Researcher: Which surface does this antibody Fv cover on the ACT domain-containing protein from Spirosoma?

The target is: MNVNTNAIDWYQVSYAITGFDRPSFVRDIAEVIPQDDTCQLTQLCFEADGVRASGWLTVRVQQKQGFITIDNRLRAVRGIVSVKADQSQFANS

The starting design is: VH: EVQLVESGGGLVQPGRSLRLSCTASGFTFSKFFMDWVRQAPGKGLEWVAEIKTKKHGGHTEYAESVKGRFTISRDDSKSIVYLQMNSLRTEDTALYYCTRFNLSYRDNVLIAALDVWGKGTTVTVSS VL: DIQMTQSPSSVSASVGDRVTITCRASQSVVNEVNWYQQKPGKAPKLLIYKASNLHSGVPSRFSGSGSGTDFTLTISSLQPEDFASYFCQQELEDPLTFGGGTKVEME

Modeller: It covers a helical face running from target Lys64 to Arg75, with neighbouring strands and loops. All structures and binding outcomes here are computed, and none is measured. Numbering is sequential along each chain.

Researcher: Would light p.Asp94Leu be a gain or a loss for binding?

Modeller: A large predicted loss. The CDR-L3 aspartate hydrogen-bonds to target Gln65. With leucine the binder cannot be placed reliably, so the cause stays open. The start remains the incumbent, the design each round builds on until another beats it.

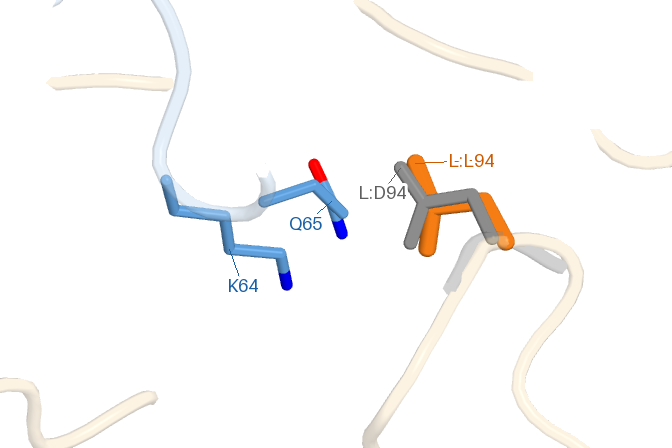
Light p.Asp94Leu overlaid on the earlier pose, with the old side chain gray, the new orange, and target Lys64 and Gln65 blue. Only one of the repeated predictions is pictured each time, with dashes for its possible hydrogen bonds; only those that persist from model to model count as bonds in the text.

Researcher: After heavy p.Lys52Glu, does the antibody bind more or less avidly?

Modeller: More avidly, the prediction says, so this becomes the incumbent. Both CDR-H2 side chains graze target Gln62 and Gln63, and glutamate also brushes Lys64. A negative charge plausibly suits that lysine's surroundings better than a positive one.

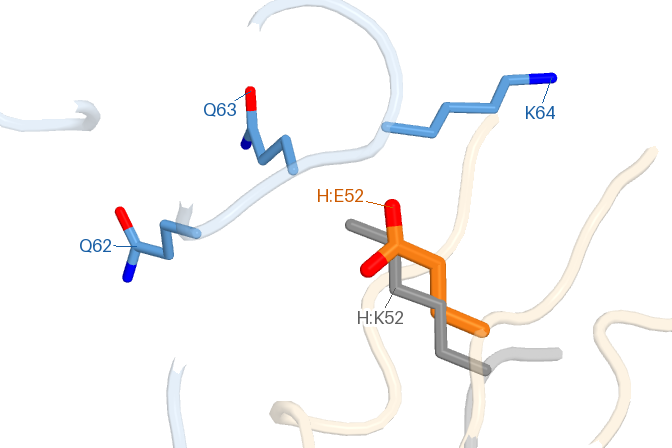
Heavy p.Lys52Glu beside target Gln62, Gln63 and Lys64.

Researcher: Does heavy p.Asn108Gly improve binding?

Modeller: No, it makes predicted binding worse. This CDR-H3 asparagine hydrogen-bonds to the backbone of target Val83 and Ala85. Glycine keeps only the main-chain bond to target Arg75, suggesting that a side chain reaching the strand helps.

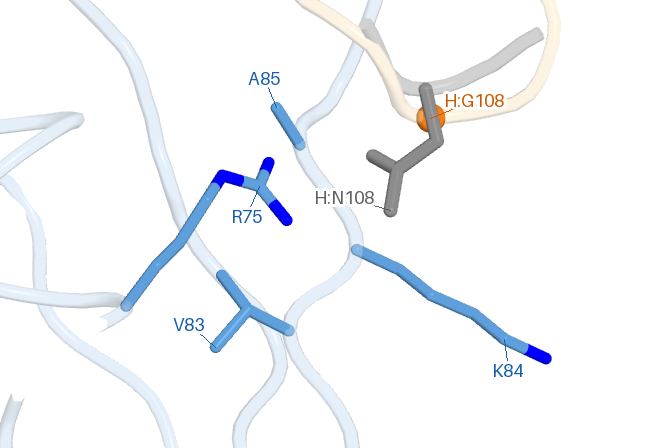
Heavy p.Asn108Gly with target Arg75, Val83 and Ala85.

Researcher: Would heavy p.His56Met make a stronger or weaker binder?

Modeller: Neither; it is modelled as comparable, and histidine stays. In CDR-H2, histidine lies against target Asp9, Trp10 and Tyr11 and bonds to Asp9's backbone. Methionine keeps Tyr11 and turns toward target Gln62 and Gln63, apparently an even trade.

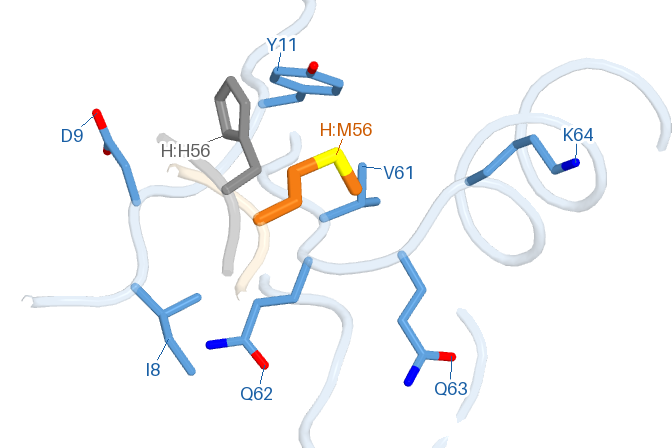
Heavy p.His56Met among target Asp9, Tyr11, Gln62 and Gln63.

Researcher: What would you anticipate from heavy p.Leu110Asp?

Modeller: A steep decline in predicted binding. The CDR-H3 leucine rests on target Phe67, Ile68 and Asp71, and the variant has no dependable pose. Aspartate probably sacrifices hydrophobic packing while bringing like charges together.

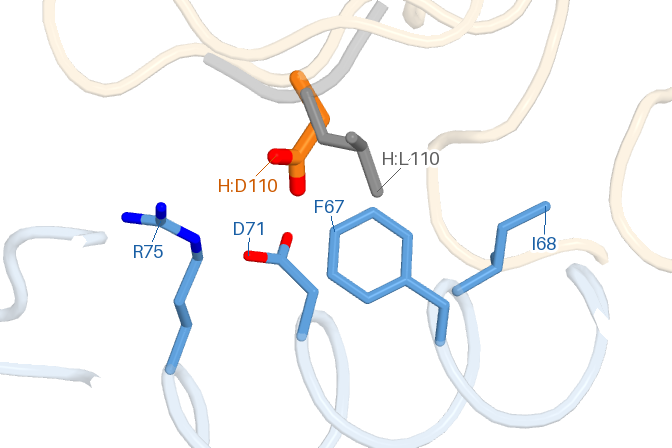
Heavy p.Leu110Asp overlaid on the earlier pose, by target Phe67, Ile68 and Asp71.

Researcher: Does heavy p.Ala112Met outperform the incumbent?

Modeller: No, they are predicted to perform alike, so alanine stays. It skims target Ile68 from CDR-H3, whereas methionine presses on Lys64 and Ile68. Among other shifts, light Glu91 loses its salt bridge to target Lys64, perhaps offsetting the added packing.

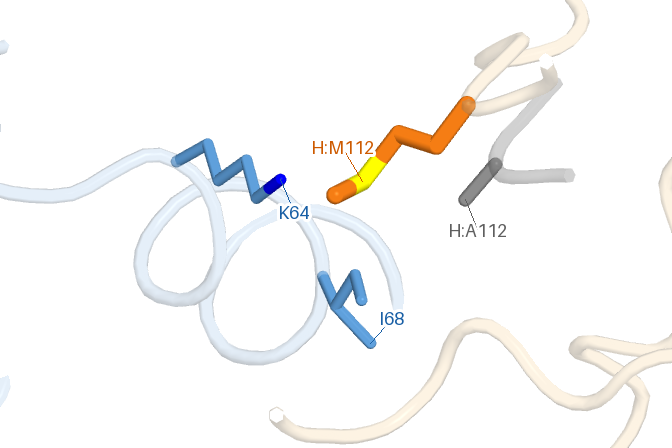
Heavy p.Ala112Met beside target Lys64 and Ile68.

Researcher: Would heavy p.Lys54Ser be a gain or a loss?

Modeller: Neither one, as computed, and it is not kept. Neither residue holds a lasting target contact from this CDR-H2 position, which may explain the indifference.

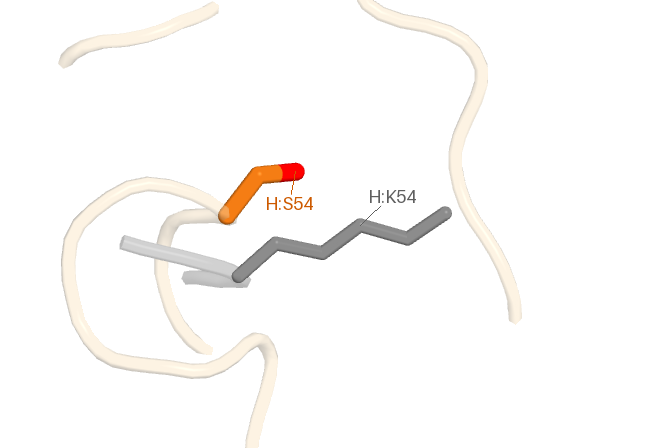
Heavy p.Lys54Ser, with no target residue near enough to draw.

Researcher: After heavy p.Ser104Asp with light p.Lys50Thr, is binding more or less avid?

Modeller: Less avid, by prediction. In CDR-H3, serine's faint touch on target Phe90 becomes aspartate's on Gln89. In CDR-L2, threonine gives up lysine's salt bridge to target Asp71, although heavy Lys55 gains one to target Asp9. The lost bridge is a plausible cause, but this round cannot separate the edits.

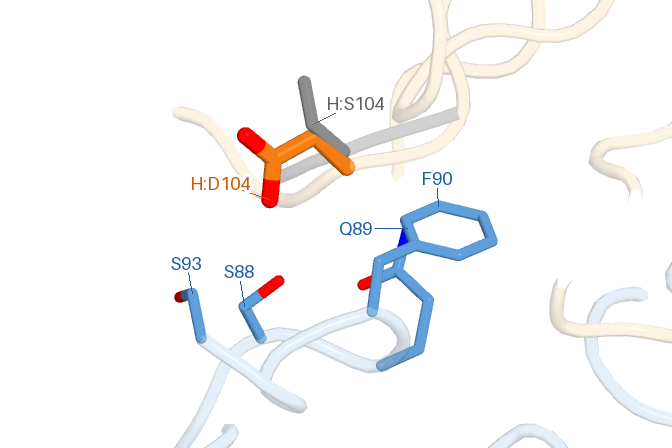
Heavy p.Ser104Asp near target Gln89 and Phe90.

Researcher: Does heavy p.Tyr105Leu improve binding?

Modeller: No, modelled binding worsens. The CDR-H3 tyrosine nestles against target Phe67, Ala85, Gln87 and Phe90 and hydrogen-bonds to Asp71. Leucine loses Phe67 and Asp71, presumably for want of the ring's reach and its hydroxyl.

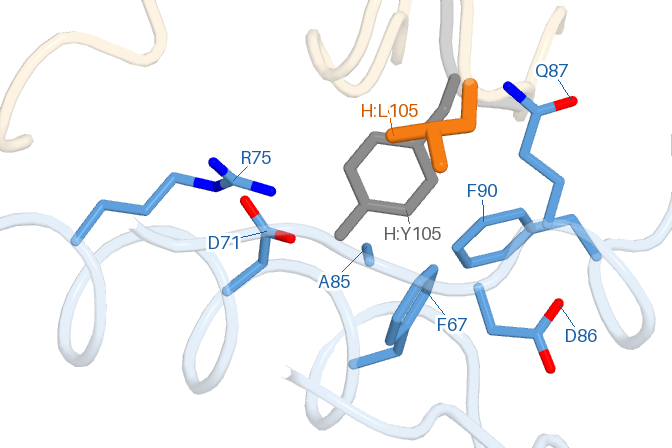
Heavy p.Tyr105Leu among target Phe67, Asp71, Ala85, Gln87 and Phe90.

Researcher: Would you call heavy p.Tyr105Ser stronger or weaker?

Modeller: Far weaker, as predicted, with no trustworthy placement of the binder. Serine has a hydroxyl but is probably too short to reach target Asp71 or fill the ring's space.

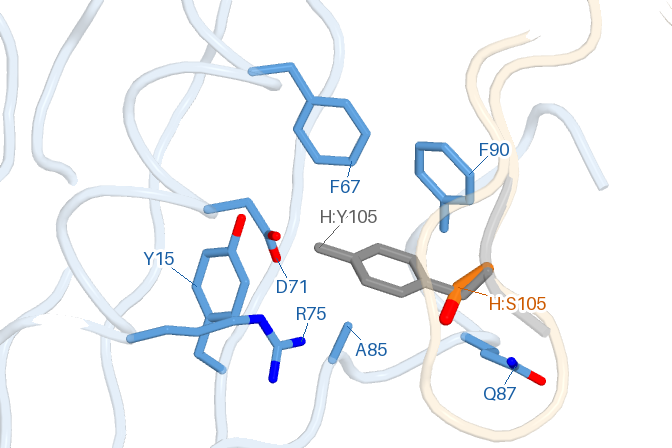
Heavy p.Tyr105Ser overlaid on the earlier pose, with target Tyr15, Phe67 and Asp71.

Researcher: What outcome would you expect from heavy p.Phe33Leu?

Modeller: A predicted improvement, and it is carried forward. The CDR-H1 phenylalanine contacts target Tyr11 and Lys64. Leucine keeps only Lys64, while heavy Leu103 takes up Tyr11. The smaller side chain may let its neighbours settle better.

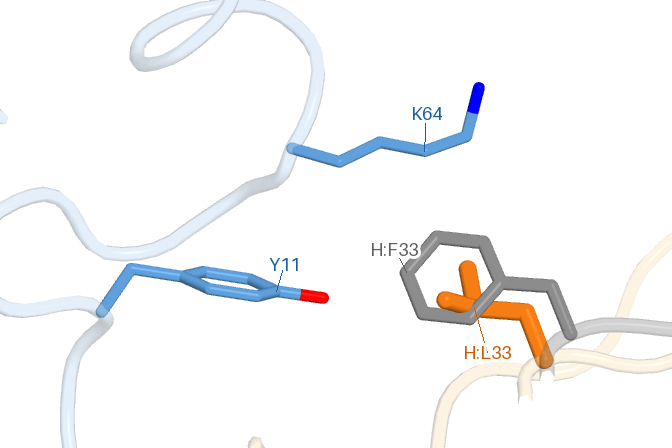
Heavy p.Phe33Leu beside target Tyr11 and Lys64.

Researcher: Does heavy p.Asn108Trp with light p.Val30Tyr outperform the incumbent?

Modeller: No, their computed binding is alike, and neither edit is kept. Tryptophan trades asparagine's bonds to the target strand for packing against Lys84 and Ala85. In CDR-L1, valine only grazes target Asn72, while tyrosine covers Asn72, Arg73 and Ala76. Light Lys50 also ends up near the like-charged target Arg75. Gains and costs may cancel, but each edit's share is unknown.

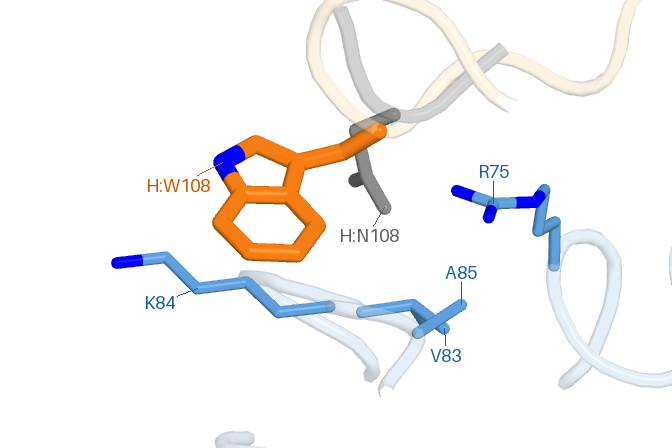
Heavy p.Asn108Trp with target Arg75, Val83, Lys84 and Ala85.

Researcher: Would heavy p.His56Lys with light p.Asp94Val be a gain or a loss?

Modeller: A predicted gain, and both join the incumbent. Lysine keeps histidine's packing along target Asp9, Trp10 and Tyr11, while neighbouring heavy Lys55 gains a salt bridge to Asp9. Valine leans on target Gln65 where aspartate hydrogen-bonds. Heavy Leu103 and light Val30 also gain packing on the target helix. Neither edit can take the credit alone, but the Gln65 bond looks dispensable, so leucine's result at light 94 may reflect its shape.

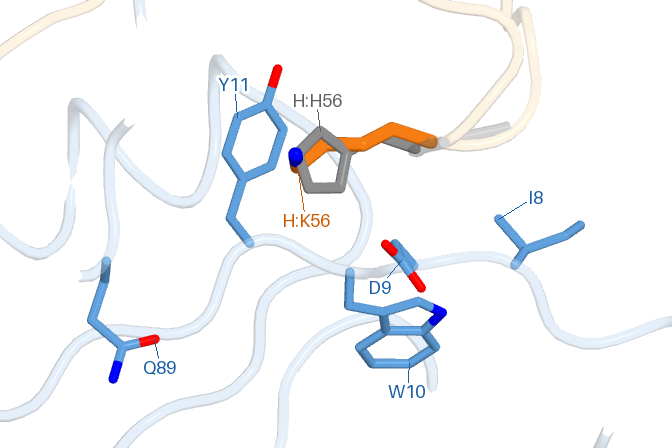
Heavy p.His56Lys alongside target Asp9, Trp10 and Tyr11.

Researcher: After light p.Glu91Ser, is binding more or less avid?

Modeller: Apparently neither; predicted binding looks unchanged, and glutamate stays. Serine drops this CDR-L3 residue's salt bridge to target Lys64 and its backbone bond to Gln65, merely brushing Gln65 and Ile68. New packing by heavy Phe101 and heavy Tyr105 may compensate.

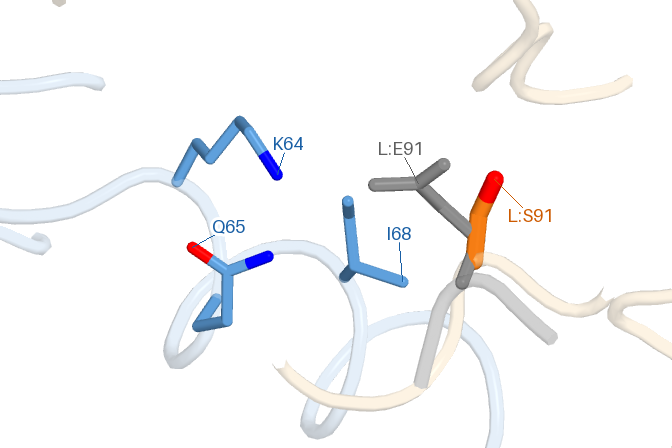
Light p.Glu91Ser near target Lys64, Gln65 and Ile68.

Researcher: Does heavy p.Lys56Gly with light p.Asn31Asp improve binding?

Modeller: No, the pair is predicted to bind worse. Glycine loses lysine's packing from target Asp9 to Tyr11, while either residue at the CDR-L1 position hardly reaches target Asn72. Heavy Leu103 and light Val30 also lose some helix packing. The missing lysine side chain is the likelier cause, though it is not isolated.

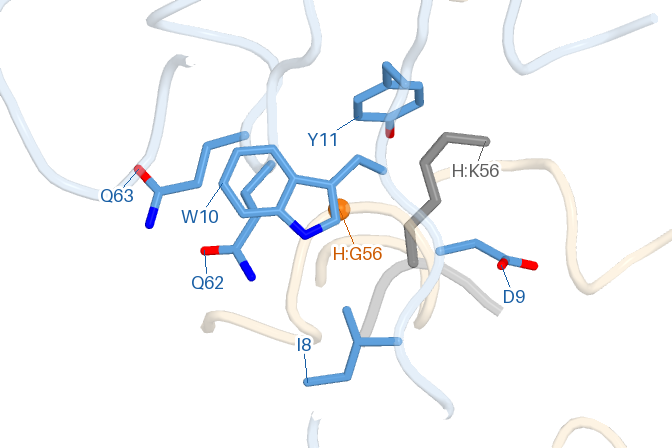
Heavy p.Lys56Gly with target Asp9, Trp10, Tyr11 and Gln62.

Researcher: On the present incumbent, would heavy p.Asn108Gly be stronger or weaker?

Modeller: Weaker again, as modelled. The bonds to target Val83 and Ala85 vanish, and now the bond to Arg75 fades to a faint touch. Glycine's flexibility may also loosen the loop.

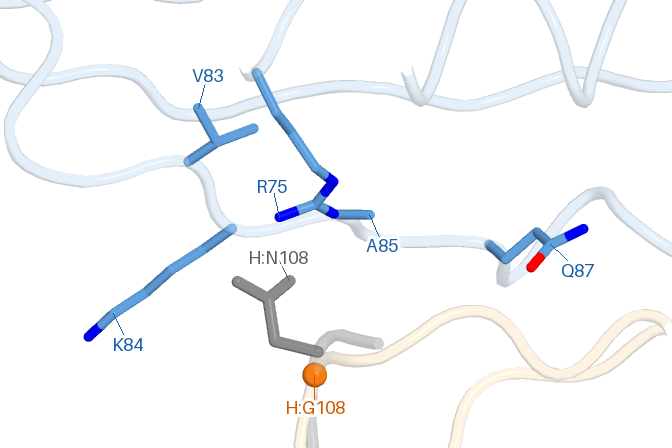
Heavy p.Asn108Gly beside target Arg75, Val83 and Ala85.

Researcher: What would you anticipate from heavy p.Tyr105Leu in this background?

Modeller: A predicted decline. Here tyrosine hydrogen-bonds to target Tyr15 and Asp71 and lies against Phe67, Asp71, Ala85, Gln87 and Phe90. Leucine retains just Ala85, so hydrophobicity alone seems insufficient.

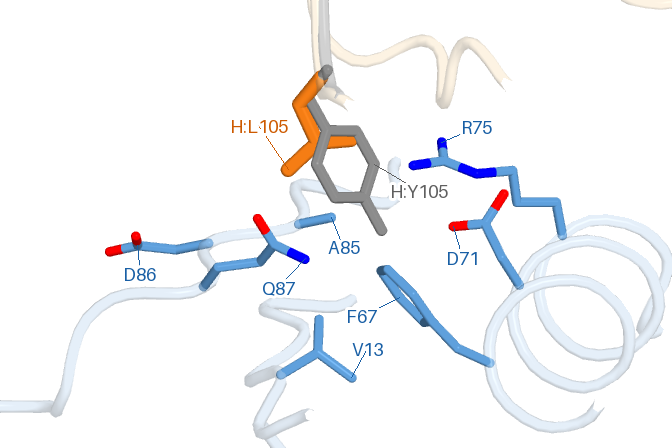
Heavy p.Tyr105Leu among target Phe67, Asp71, Ala85 and Gln87.

Researcher: Does heavy p.Ser104Thr with heavy p.Tyr105Gln outperform the incumbent?

Modeller: No, it is predicted to underperform. Threonine, like serine, only skims the target loop around Asn92. Glutamine contacts target Ala85 and Gln87 and bonds to Gln87 through its backbone, but loses Tyr15, Phe67, Asp71 and Phe90. The ring's absence probably matters most, although the edits come together.

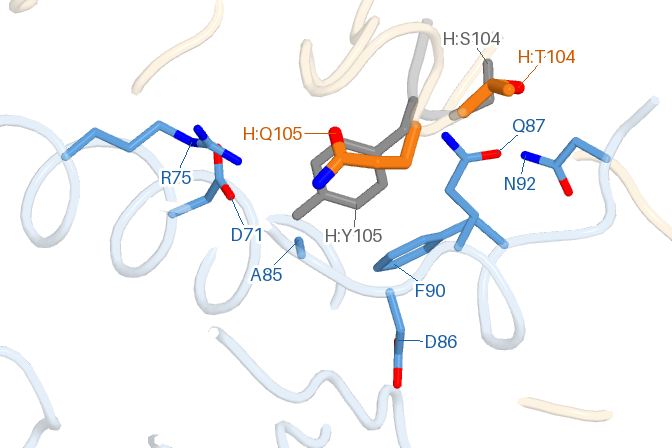
Heavy p.Tyr105Gln and p.Ser104Thr with target Asp71, Ala85, Gln87, Phe90 and Asn92.

Researcher: Which design is best overall?

Modeller: The one carrying heavy p.Phe33Leu, p.Lys52Glu and p.His56Lys with light p.Asp94Val. It is predicted to bind far better than the start, with moderate confidence in the interface.

Its sequence is: VH: EVQLVESGGGLVQPGRSLRLSCTASGFTFSKFLMDWVRQAPGKGLEWVAEIETKKKGGHTEYAESVKGRFTISRDDSKSIVYLQMNSLRTEDTALYYCTRFNLSYRDNVLIAALDVWGKGTTVTVSS VL: DIQMTQSPSSVSASVGDRVTITCRASQSVVNEVNWYQQKPGKAPKLLIYKASNLHSGVPSRFSGSGSGTDFTLTISSLQPEDFASYFCQQELEVPLTFGGGTKVEME

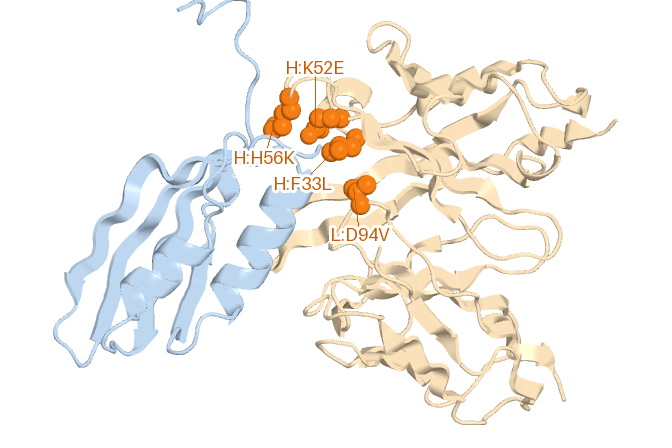
The whole final complex, with the target pale blue, the binder pale orange and side chains that differ from the start as orange spheres.

Researcher: What does this target want from a binder?

Modeller: The predictions favor a CDR-H3 that spans helix and strand. That means tyrosine at heavy 105 for both packing and hydrogen bonds, a hydrophobic leucine at heavy 110 over target Phe67 and Ile68, and a side chain at heavy 108 that engages the strand, as asparagine does.

Around target Tyr11 and Lys64, they favor leucine over phenylalanine at heavy 33 and glutamate over lysine at heavy 52, where it hydrogen-bonds to Tyr11 in the final model. Lysine at heavy 56 and valine at light 94 are supported as a pair, and keeping light Lys50 opposite target Asp71 looks prudent.

They disfavor smaller, nonaromatic residues at heavy 105, glycine at heavy 108, aspartate at heavy 110 and leucine at light 94. Extra contact alone, as with methionine at heavy 112, brings no predicted benefit.